An arginine on a helix of the target, the CRISPR-associated endoribonuclease Cas2 from Planctomycetota, sat at the heart of this site, where the starting nanobody met it with both CDR1 and CDR3.

Target sequence: MSRYVAAYDIARNSRRDRVARILREYGRRVQRSVFEIDIDPEDLNDLQLRIGSLLARDDRFDFFPIDVRFPQRRLSWQRNPLVDSCVIVIG

Starting nanobody (VHH): QVQLVESGGGLVQAGGSLRLSCAASGISSSIAYMAWYRQDPGKQRALVARITRRGYIRYDDSVKGRFTISRDNAKNTVHLQMNSLKPEDTAVYYCNAATKYTDDEYWGQGTQVTVSS

Computed backbone of the complex, before any changes:
């Protein structure tokens, strides 16, 4: 099981909604265009192909790996009352 | 009208087991994920376990190996099997669900779990 931040910049609403629908199969939205997902490494290639088939030339999409060994190092501000246990709330 | 109804909470001795269940009703579309959160007095709700529609599971580190989340997609039901319970597992547990097509999240009213030493 690997964990990623998926971040994107997609201009057309229909493509953006379809990308979000796919990402919800693996995790949840944490910012307007940012998801946090969990995926087995052997499934990552198929996810990349599904996303890639939806992107237009000027769209941007990135996966950034999350180091799950040190969850306490994640910091957040102004979170919704839903907080993952790996987050220290300051405020 | 969407409703999440938790059941299975209660009082149990340390080392014991409980099985929490949550049934979602009034949802006309597929559920993308279901989860269990806990809330301690004076704190924000914290994730205990989440299961996505594809079956990807996340556990809080403190419950790995002791708790098991599962879902029955046909019944829109999620379960949390809680084994080897400890007094620090004492909290109100909330069921959470989100639909496939929106960012709307739904919450149950909570079920108390109390683990005595």
């Amino acid at each position: 099981m690997s964990r990623y931040v998926a971040a994107y910049d997609i201009a057309r609403n229909s493509r953006r909604d379809r990308v979000a629908r796919i990402l919800r199969e693996y995790g949840r939205r944490v910012q307007r265009s940012v998801f946090e997902i969990d995926i087995d490494p052997e499934d990552l290639n198929d996810l990349q192909l599904r996303i890639g088939s939806l992107l237009a030339r000027d769209d941007r999409f990135d996966f950034f790996p999350i180091d799950v060994r040190f969850p306490q190092r994640r910091l957040s501000w102004q979170r919704n009352p839903l907080v993952d246990s790996c987050v220290i709330v300051i405020g | 009208q969407v409703q999440l109804v938790e059941s299975g909470g209660g009082l149990v001795q340390a080392g014991g087991s409980l099985r929490l269940s949550c049934a979602a009703s009034g949802i006309s579309s597929s559920i993308a994920y279901m989860a269990w959160y806990r809330q301690d007095p004076g704190k924000q709700r914290a994730l205990v376990a989440r299961i996505t529609r594809r079956g990807y599971i996340r556990y809080d580190d403190s419950v790995k190996g002791r708790f098991t989340i599962s879902r029955d997609n046909a019944k829109n039901t999620v379960h949390l099997q809680m084994n080897s319970l400890k007094p620090e597992d004492t909290a109100v547990y909330y069921c959470n669900a989100a639909t496939k097509y929106t960012d709307d999240e739904y919450w149950g009213q909570g079920t108390q779990v109390t683990v005595s030493s």

Numbering is sequential along each chain, with no antibody scheme. That arginine was target R24, held by binder A32, K100, T102 and D103. CDR2 covered target E25, Y26 and D38 to D43, while the framework touched the loop at P81 and L82. All structures and binding effects here were computed, not measured.

## Variant 1: R53I/K100R

The R53I/K100R variant was predicted to be a much stronger binder than the start. In CDR2, R53 had made no stable contact, whereas I53 rested against target E25. In CDR3, R100 kept the backbone hydrogen bond to target R24 and traded contact with R21 for a salt bridge to E25, though it approached target R50. Either mutation could have helped, and both were carried forward in the current lead.

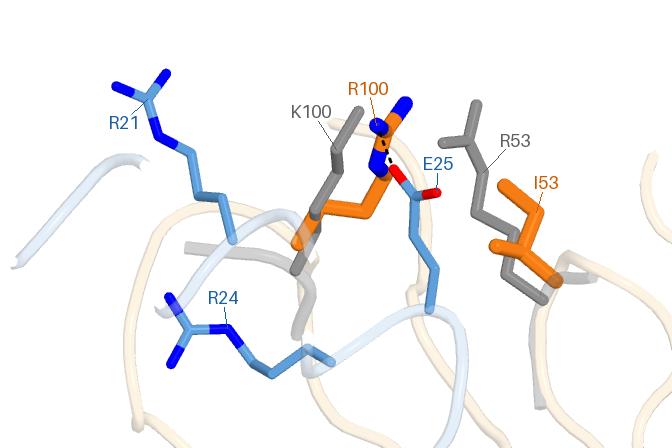
R53I/K100R near target R21, R24 and E25, with old side chains gray, new ones orange and target residues blue. Only one of the repeated predictions is pictured each time, with dashes for its possible hydrogen bonds; the discussion ignores those that don't recur across predictions.

## Variant 2: R100V

Predicted affinity following R100V was essentially unchanged, so the lead stayed. Valine lost the salt bridge to target E25, escaped the like charge of target R50 and kept the backbone hydrogen bond to R24. The arginine side chain apparently added little overall, which hints that I53 supplied the earlier gain.

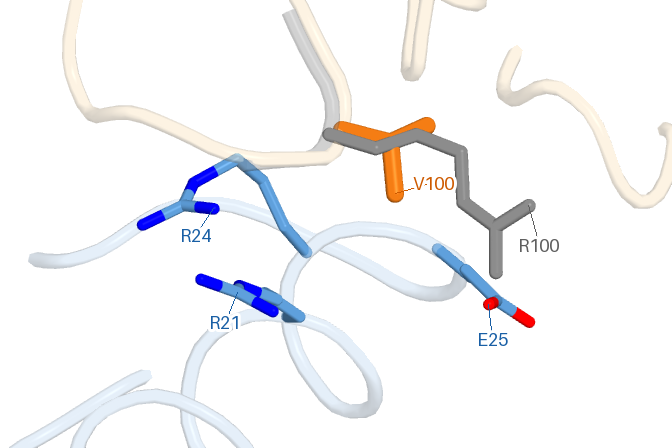
R100V near target R21, R24 and E25.

## Variant 3: Y101F/D103S

When Y101F/D103S was introduced, the modelled complex was far weaker, with no reliable placement of the nanobody. In the lead's CDR3, Y101 lay against target R21 and D103 formed salt bridges with R24 and R29. Losing that charge pairing seems the likelier cause, but the tyrosine hydroxyl went at the same time.

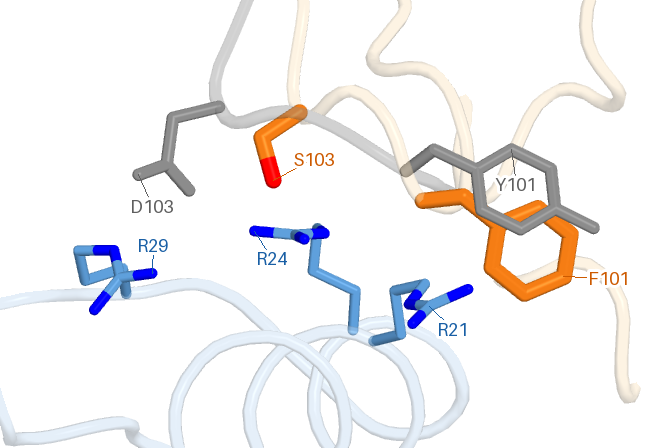
Y101F/D103S overlaid on the lead's pose, with target R21, R24 and R29.

## Variant 4: Y101P

Engineered into the current lead, Y101P sharply loosened predicted binding and left the binding mode uncertain. Proline removed the ring that touched target R21. It also restricts the backbone, which may have disturbed the hydrogen bonds that neighboring R100 and T102 made to target R24.

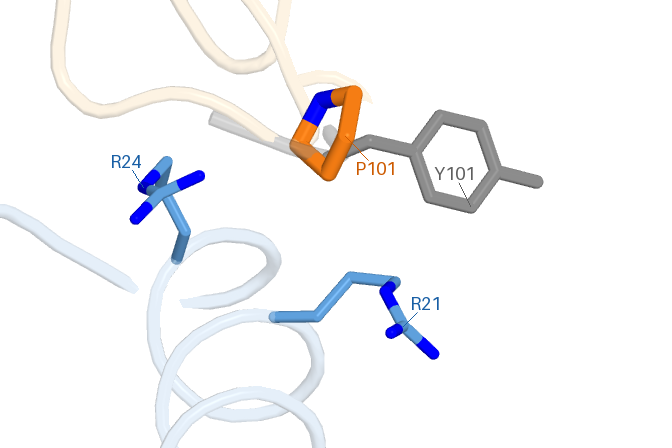
Y101P near target R21 and R24.

## Variant 5: Y56K/D103G

The Y56K/D103G variant was a much weaker binder in the prediction, and could not be placed convincingly. Y56 in CDR2 had nestled among target M1, Y26, D38, I39 and D40 and hydrogen-bonded to D43. Lysine might suit those acids but lacks the flat ring, while glycine gave up the D103 salt bridges. Either loss could have been responsible.

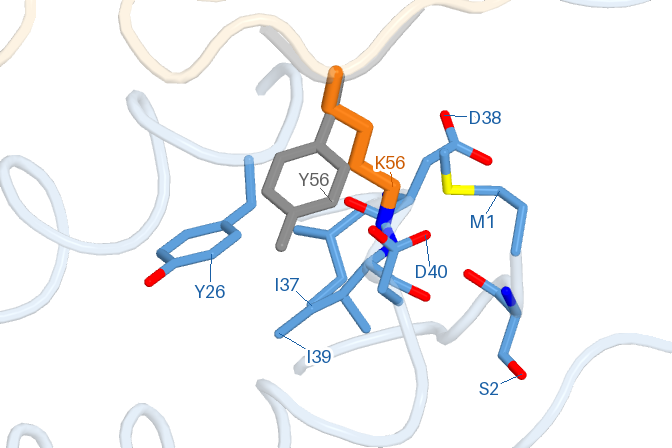
Y56K overlaid on the lead's pose, with target M1, Y26 and D38 to D40.

## Variant 6: R54E

Computed affinity following R54E turned out far lower, with no dependable docked structure. R54 in CDR2 had formed a salt bridge with target E25 and a hydrogen bond to Y26. Glutamate probably brought repulsion from E25, which the nearby positive charge of target R50 did not make up for.

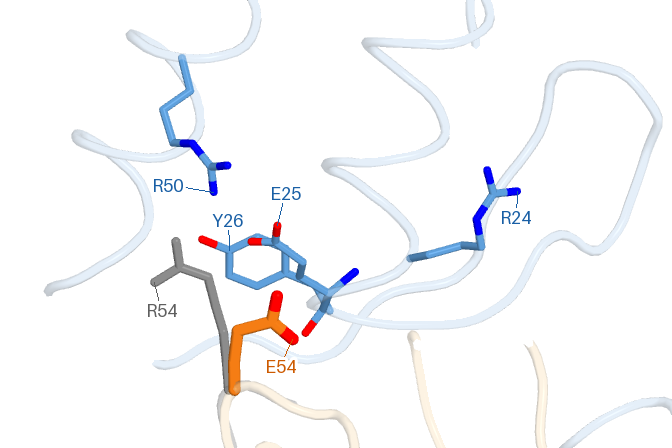
R54E overlaid on the lead's pose, with target E25, Y26 and R50.

## Variant 7: Y56D

With Y56D introduced, the predicted complex was much weaker and its geometry unresolved. Aspartate is too short to replace the ring's contacts with target M1, Y26 and I39. It also put a negative charge beside target D38, D40 and D43, a plausible second penalty.

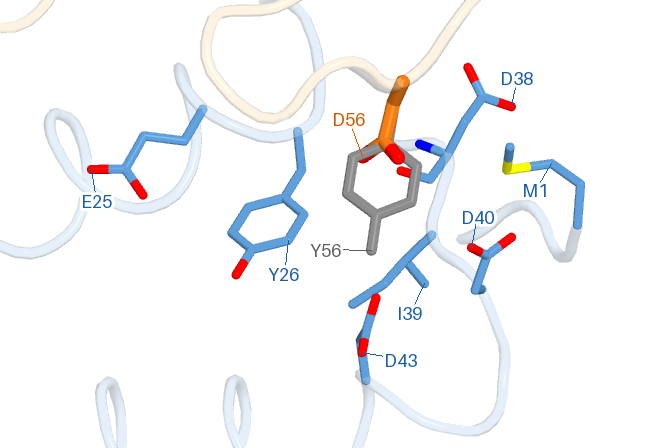
Y56D overlaid on the lead's pose, with target Y26, D38, D40 and D43.

## Variant 8: Y56F/D103L

The Y56F/D103L mutations greatly loosened modelled binding, and no trustworthy arrangement emerged. Phenylalanine kept the ring but could not hydrogen-bond to target D43, and leucine could not pair with target R24 or R29. Since both changed together, this did not show whether the Y56 hydroxyl was needed.

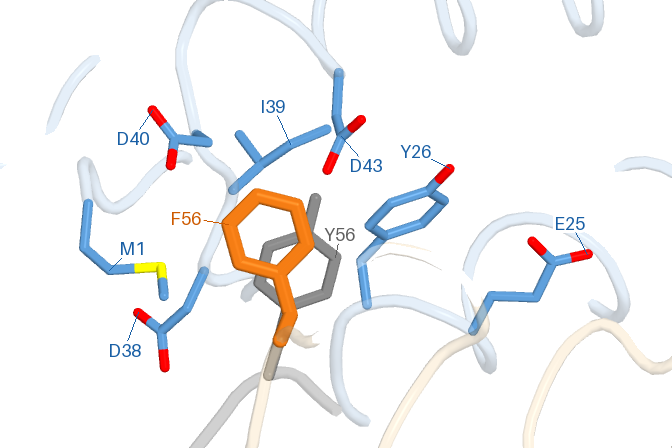
Y56F near target Y26, D38, I39 and D43.

## Variant 9: A32V/R100A

As a variant of the current lead, A32V/R100A was predicted to be a weaker binder. V32 in CDR1 still touched target R24, and A100 kept its backbone hydrogen bond there but lost E25. Binder T102 lost its bond to R24, despite new links from Y37 to target R28 and from R58 to target D84. Given that R100V was tolerated, crowding by V32 is a reasonable but unproven suspect.

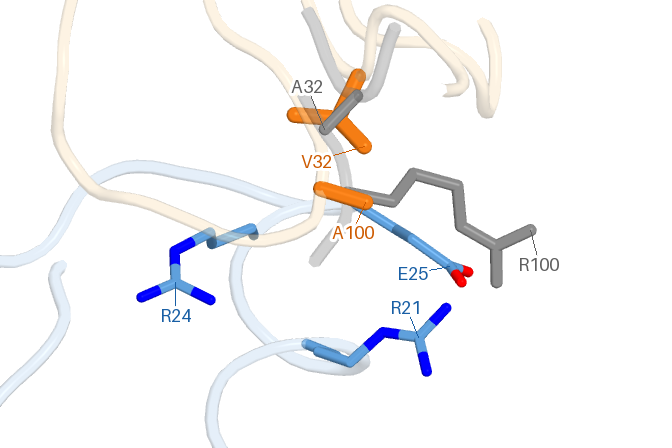
A32V/R100A near target R21, R24 and E25.

## Variant 10: Y33T/D103L

Predicted affinity after Y33T/D103L was far lower, and the nanobody's position was unclear. Y33 in CDR1 had leaned on target R28 and hydrogen-bonded to it, a reach threonine probably lacks. Leucine again removed the salt bridges to target R24 and R29, so neither mutation could be blamed alone.

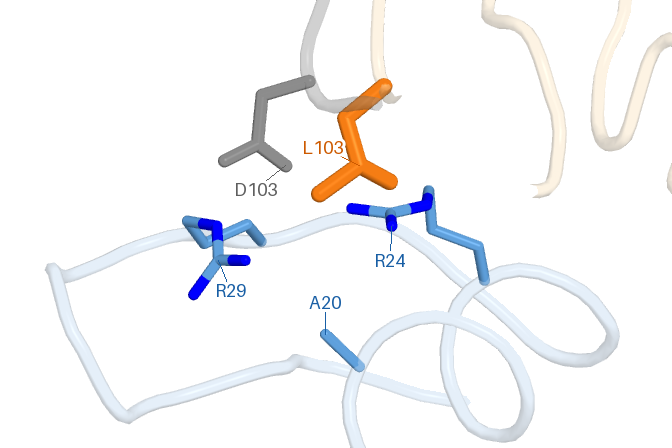
D103L overlaid on the lead's pose, with target A20, R24 and R29.

## Variant 11: R50L

When R50L was introduced into CDR2, the computed complex was weaker. Leucine still touched target R28 but lost the salt bridge to D84. The nanobody shifted, with framework Q44 moving from target P81 to Q78 and Y56 leaving target D40. The arginine's long, polar reach apparently helped hold it in place.

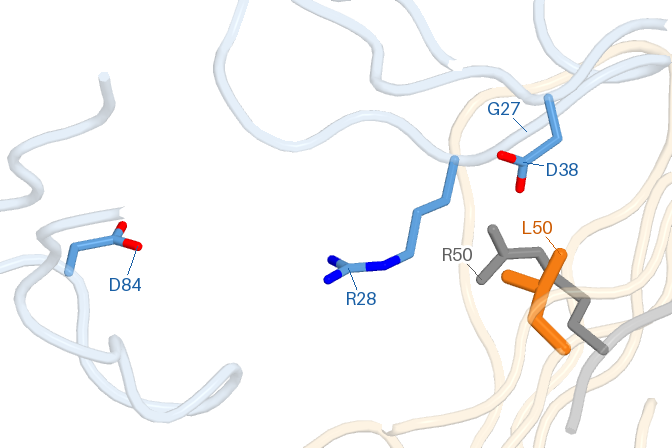
Binder R50L near target G27, R28, D38 and D84.

## Variant 12: Y56E

Engineered into the lead, Y56E severely loosened predicted binding, leaving no credible docking. Glutamate reaches further than aspartate, but it too replaced the ring with a negative charge near target D38, D40 and D43. Extra length evidently did not repair that mismatch.

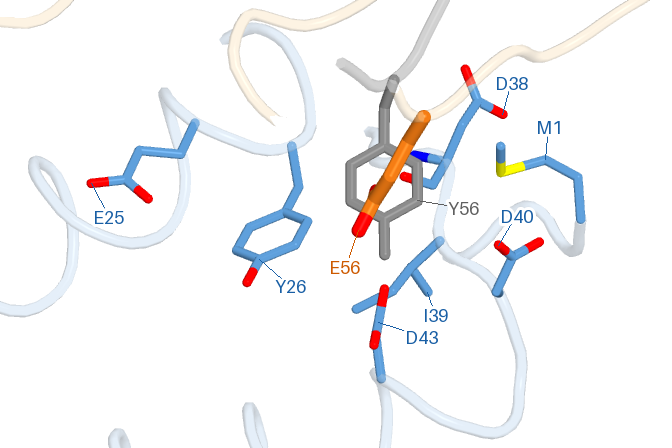
Y56E near target Y26, D38, D40 and D43.

## Variant 13: Y33R

The Y33R variant was predicted to be a stronger binder and became the current lead. Where tyrosine had engaged target R28, arginine hydrogen-bonded to the backbone of R24 and G27 and lay against E25. Exposed carbonyls at a helix end suit a positive side chain, which may have outweighed the like charge of R28.

The nanobody also shifted. Framework Y37 gained a hydrogen bond to target R28 and contact with V83, and A32 reached E25. Binder T52 and R54 lost their polar links to target E25 and Y26.

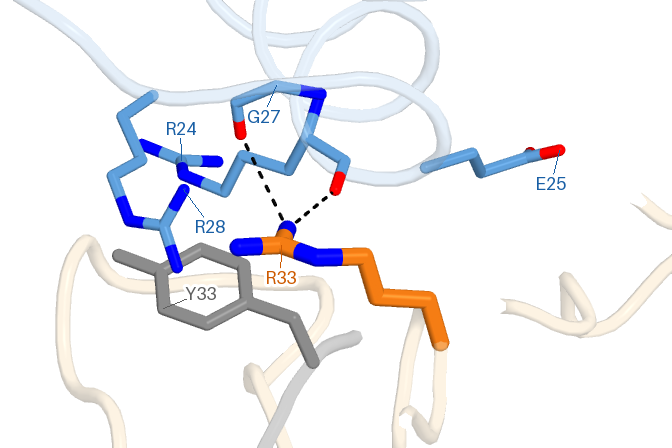
Y33R near target R24, E25, G27 and R28.

## Variant 14: R54W

Modelled affinity following R54W was much lower, with the mode of binding in doubt. In the new lead, R54 lay against target E25 and R50 without a salt bridge. A bulky, rigid indole probably fitted poorly between those charged side chains.

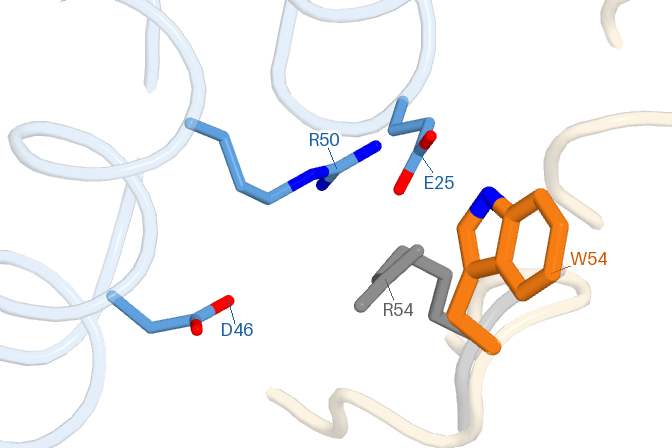
R54W overlaid on the lead's pose, with target E25, D46 and R50.

## Variant 15: R58Y

With R58Y in CDR2, the predicted complex was tighter, and this became the current lead. R58 had formed salt bridges with target D38 and D40 and a hydrogen bond to S2. Tyrosine gave those up and kept contact with D38 and I39, while framework L47 gained D38 and Y56 lost some contact with target D46. A ring lying against this strand may be worth more than exposed salt bridges, which compete with water.

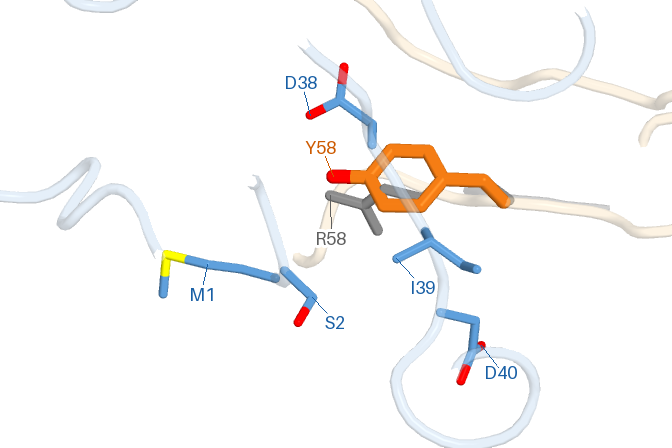
R58Y near target S2, D38, I39 and D40.

## Variant 16: R54S

Engineered into the current lead, R54S preserved predicted binding, and the lead was retained. Serine removed the like charge beside target R50 and hydrogen-bonded to both that residue and E25. Binder R50 and T52 also gained hydrogen bonds, but R33 lost some contact with target G27 and Y56 left Y26. The changes seem to have balanced out.

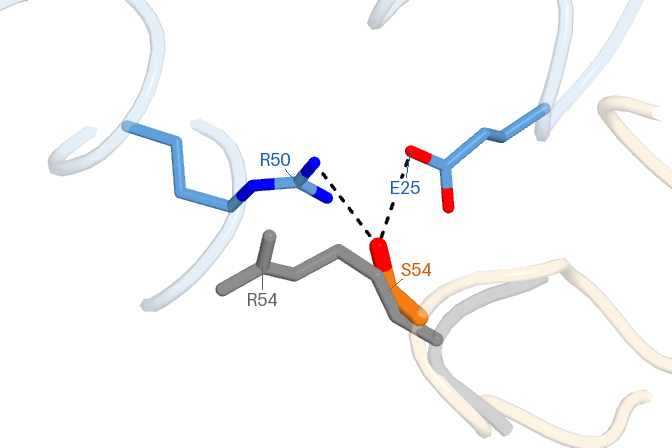
R54S near target E25 and R50.

## Variant 17: A32V/R50T

The A32V/R50T variant was expected to be a far weaker binder. Binder R50 had by now been touching target Y26 and hydrogen-bonding to the D38 backbone, and threonine made no lasting contact. V32 kept target E25 but lost R24. As the nanobody shifted, R33 lost its bonds to target R24 and G27, which new links from T52 and R54 to E25 apparently could not replace. Either mutation may have driven the shift.

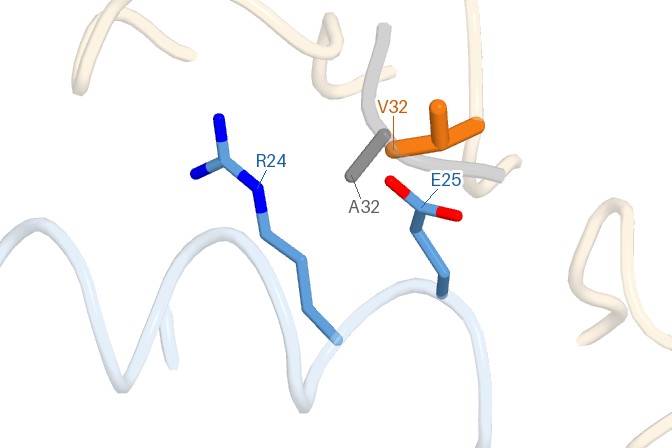
A32V near target R24 and E25.

## Variant 18: R100K

Computed affinity following the R100K reversion was about the same, so R100 stayed. Both residues touched target R21 and made the backbone hydrogen bond to R24. This supported the inference that R53I accounted for the first variant's gain.

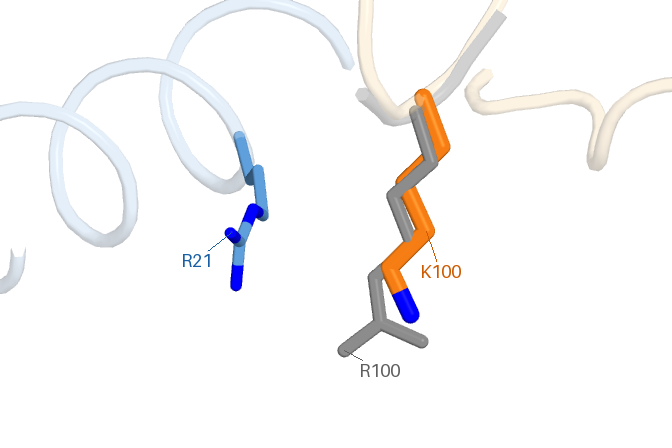
R100K near target R21.

## Variant 19: R54K

When R54K was introduced, the modelled complex was no different in strength, and the lead stood. Lysine remained against the like-charged target R50 and lost contact with E25. Together with R54S, this suggested that the position tolerated quite different polar side chains.

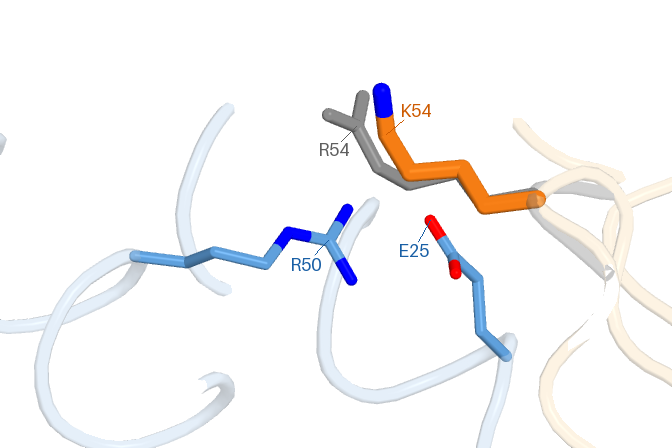
R54K near target E25 and R50.

## The resulting design

The best design carried Y33R/R53I/R58Y/K100R. It was predicted to bind far more strongly than the start, with a confidently modelled interface.

Final sequence: QVQLVESGGGLVQAGGSLRLSCAASGISSSIARMAWYRQDPGKQRALVARITIRGYIYYDDSVKGRFTISRDNAKNTVHLQMNSLKPEDTAVYYCNAATRYTDDEYWGQGTQVTVSS

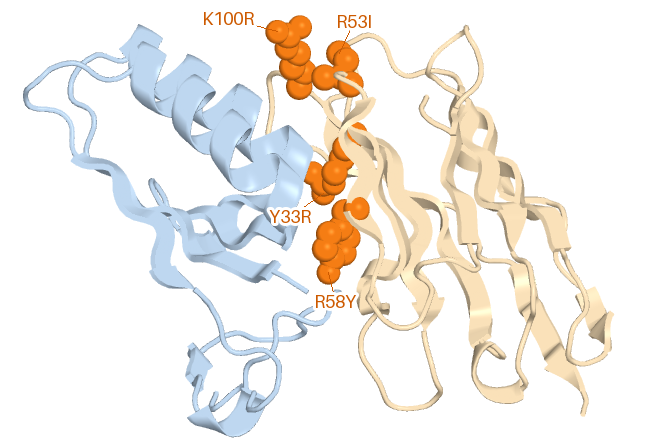
The whole final complex, with the target pale blue, the binder pale orange and side chains that differ from the start as orange spheres.

The predictions favored a binder that gripped the target's R24 and E25 helix end. That meant arginine at binder position 33 for the backbone carbonyls, and probably a nonpolar I53 against E25. In CDR3, they favored keeping Y101 against target R21 and acidic D103 beside R24 and R29. Every D103 replacement fared badly, although none was tried alone.

On the other side of the site, they favored tyrosine at binder 56, against target Y26, D43 and D46, and at 58, against D38 and I39. Long, polar R50 on the binder was also worth keeping. Framework Y37, Q44, R45 and W107 covered the target's P81 to D84 loop but were never varied.

Binder position 100 accepted arginine, lysine or valine, apparently working through its backbone, and position 54 accepted arginine, lysine or serine. The predictions argued against acids at 54 or 56, tryptophan at 54, proline at 101 and shorter side chains at 50. Enlarging A32 also looked risky, though that was only seen alongside other mutations.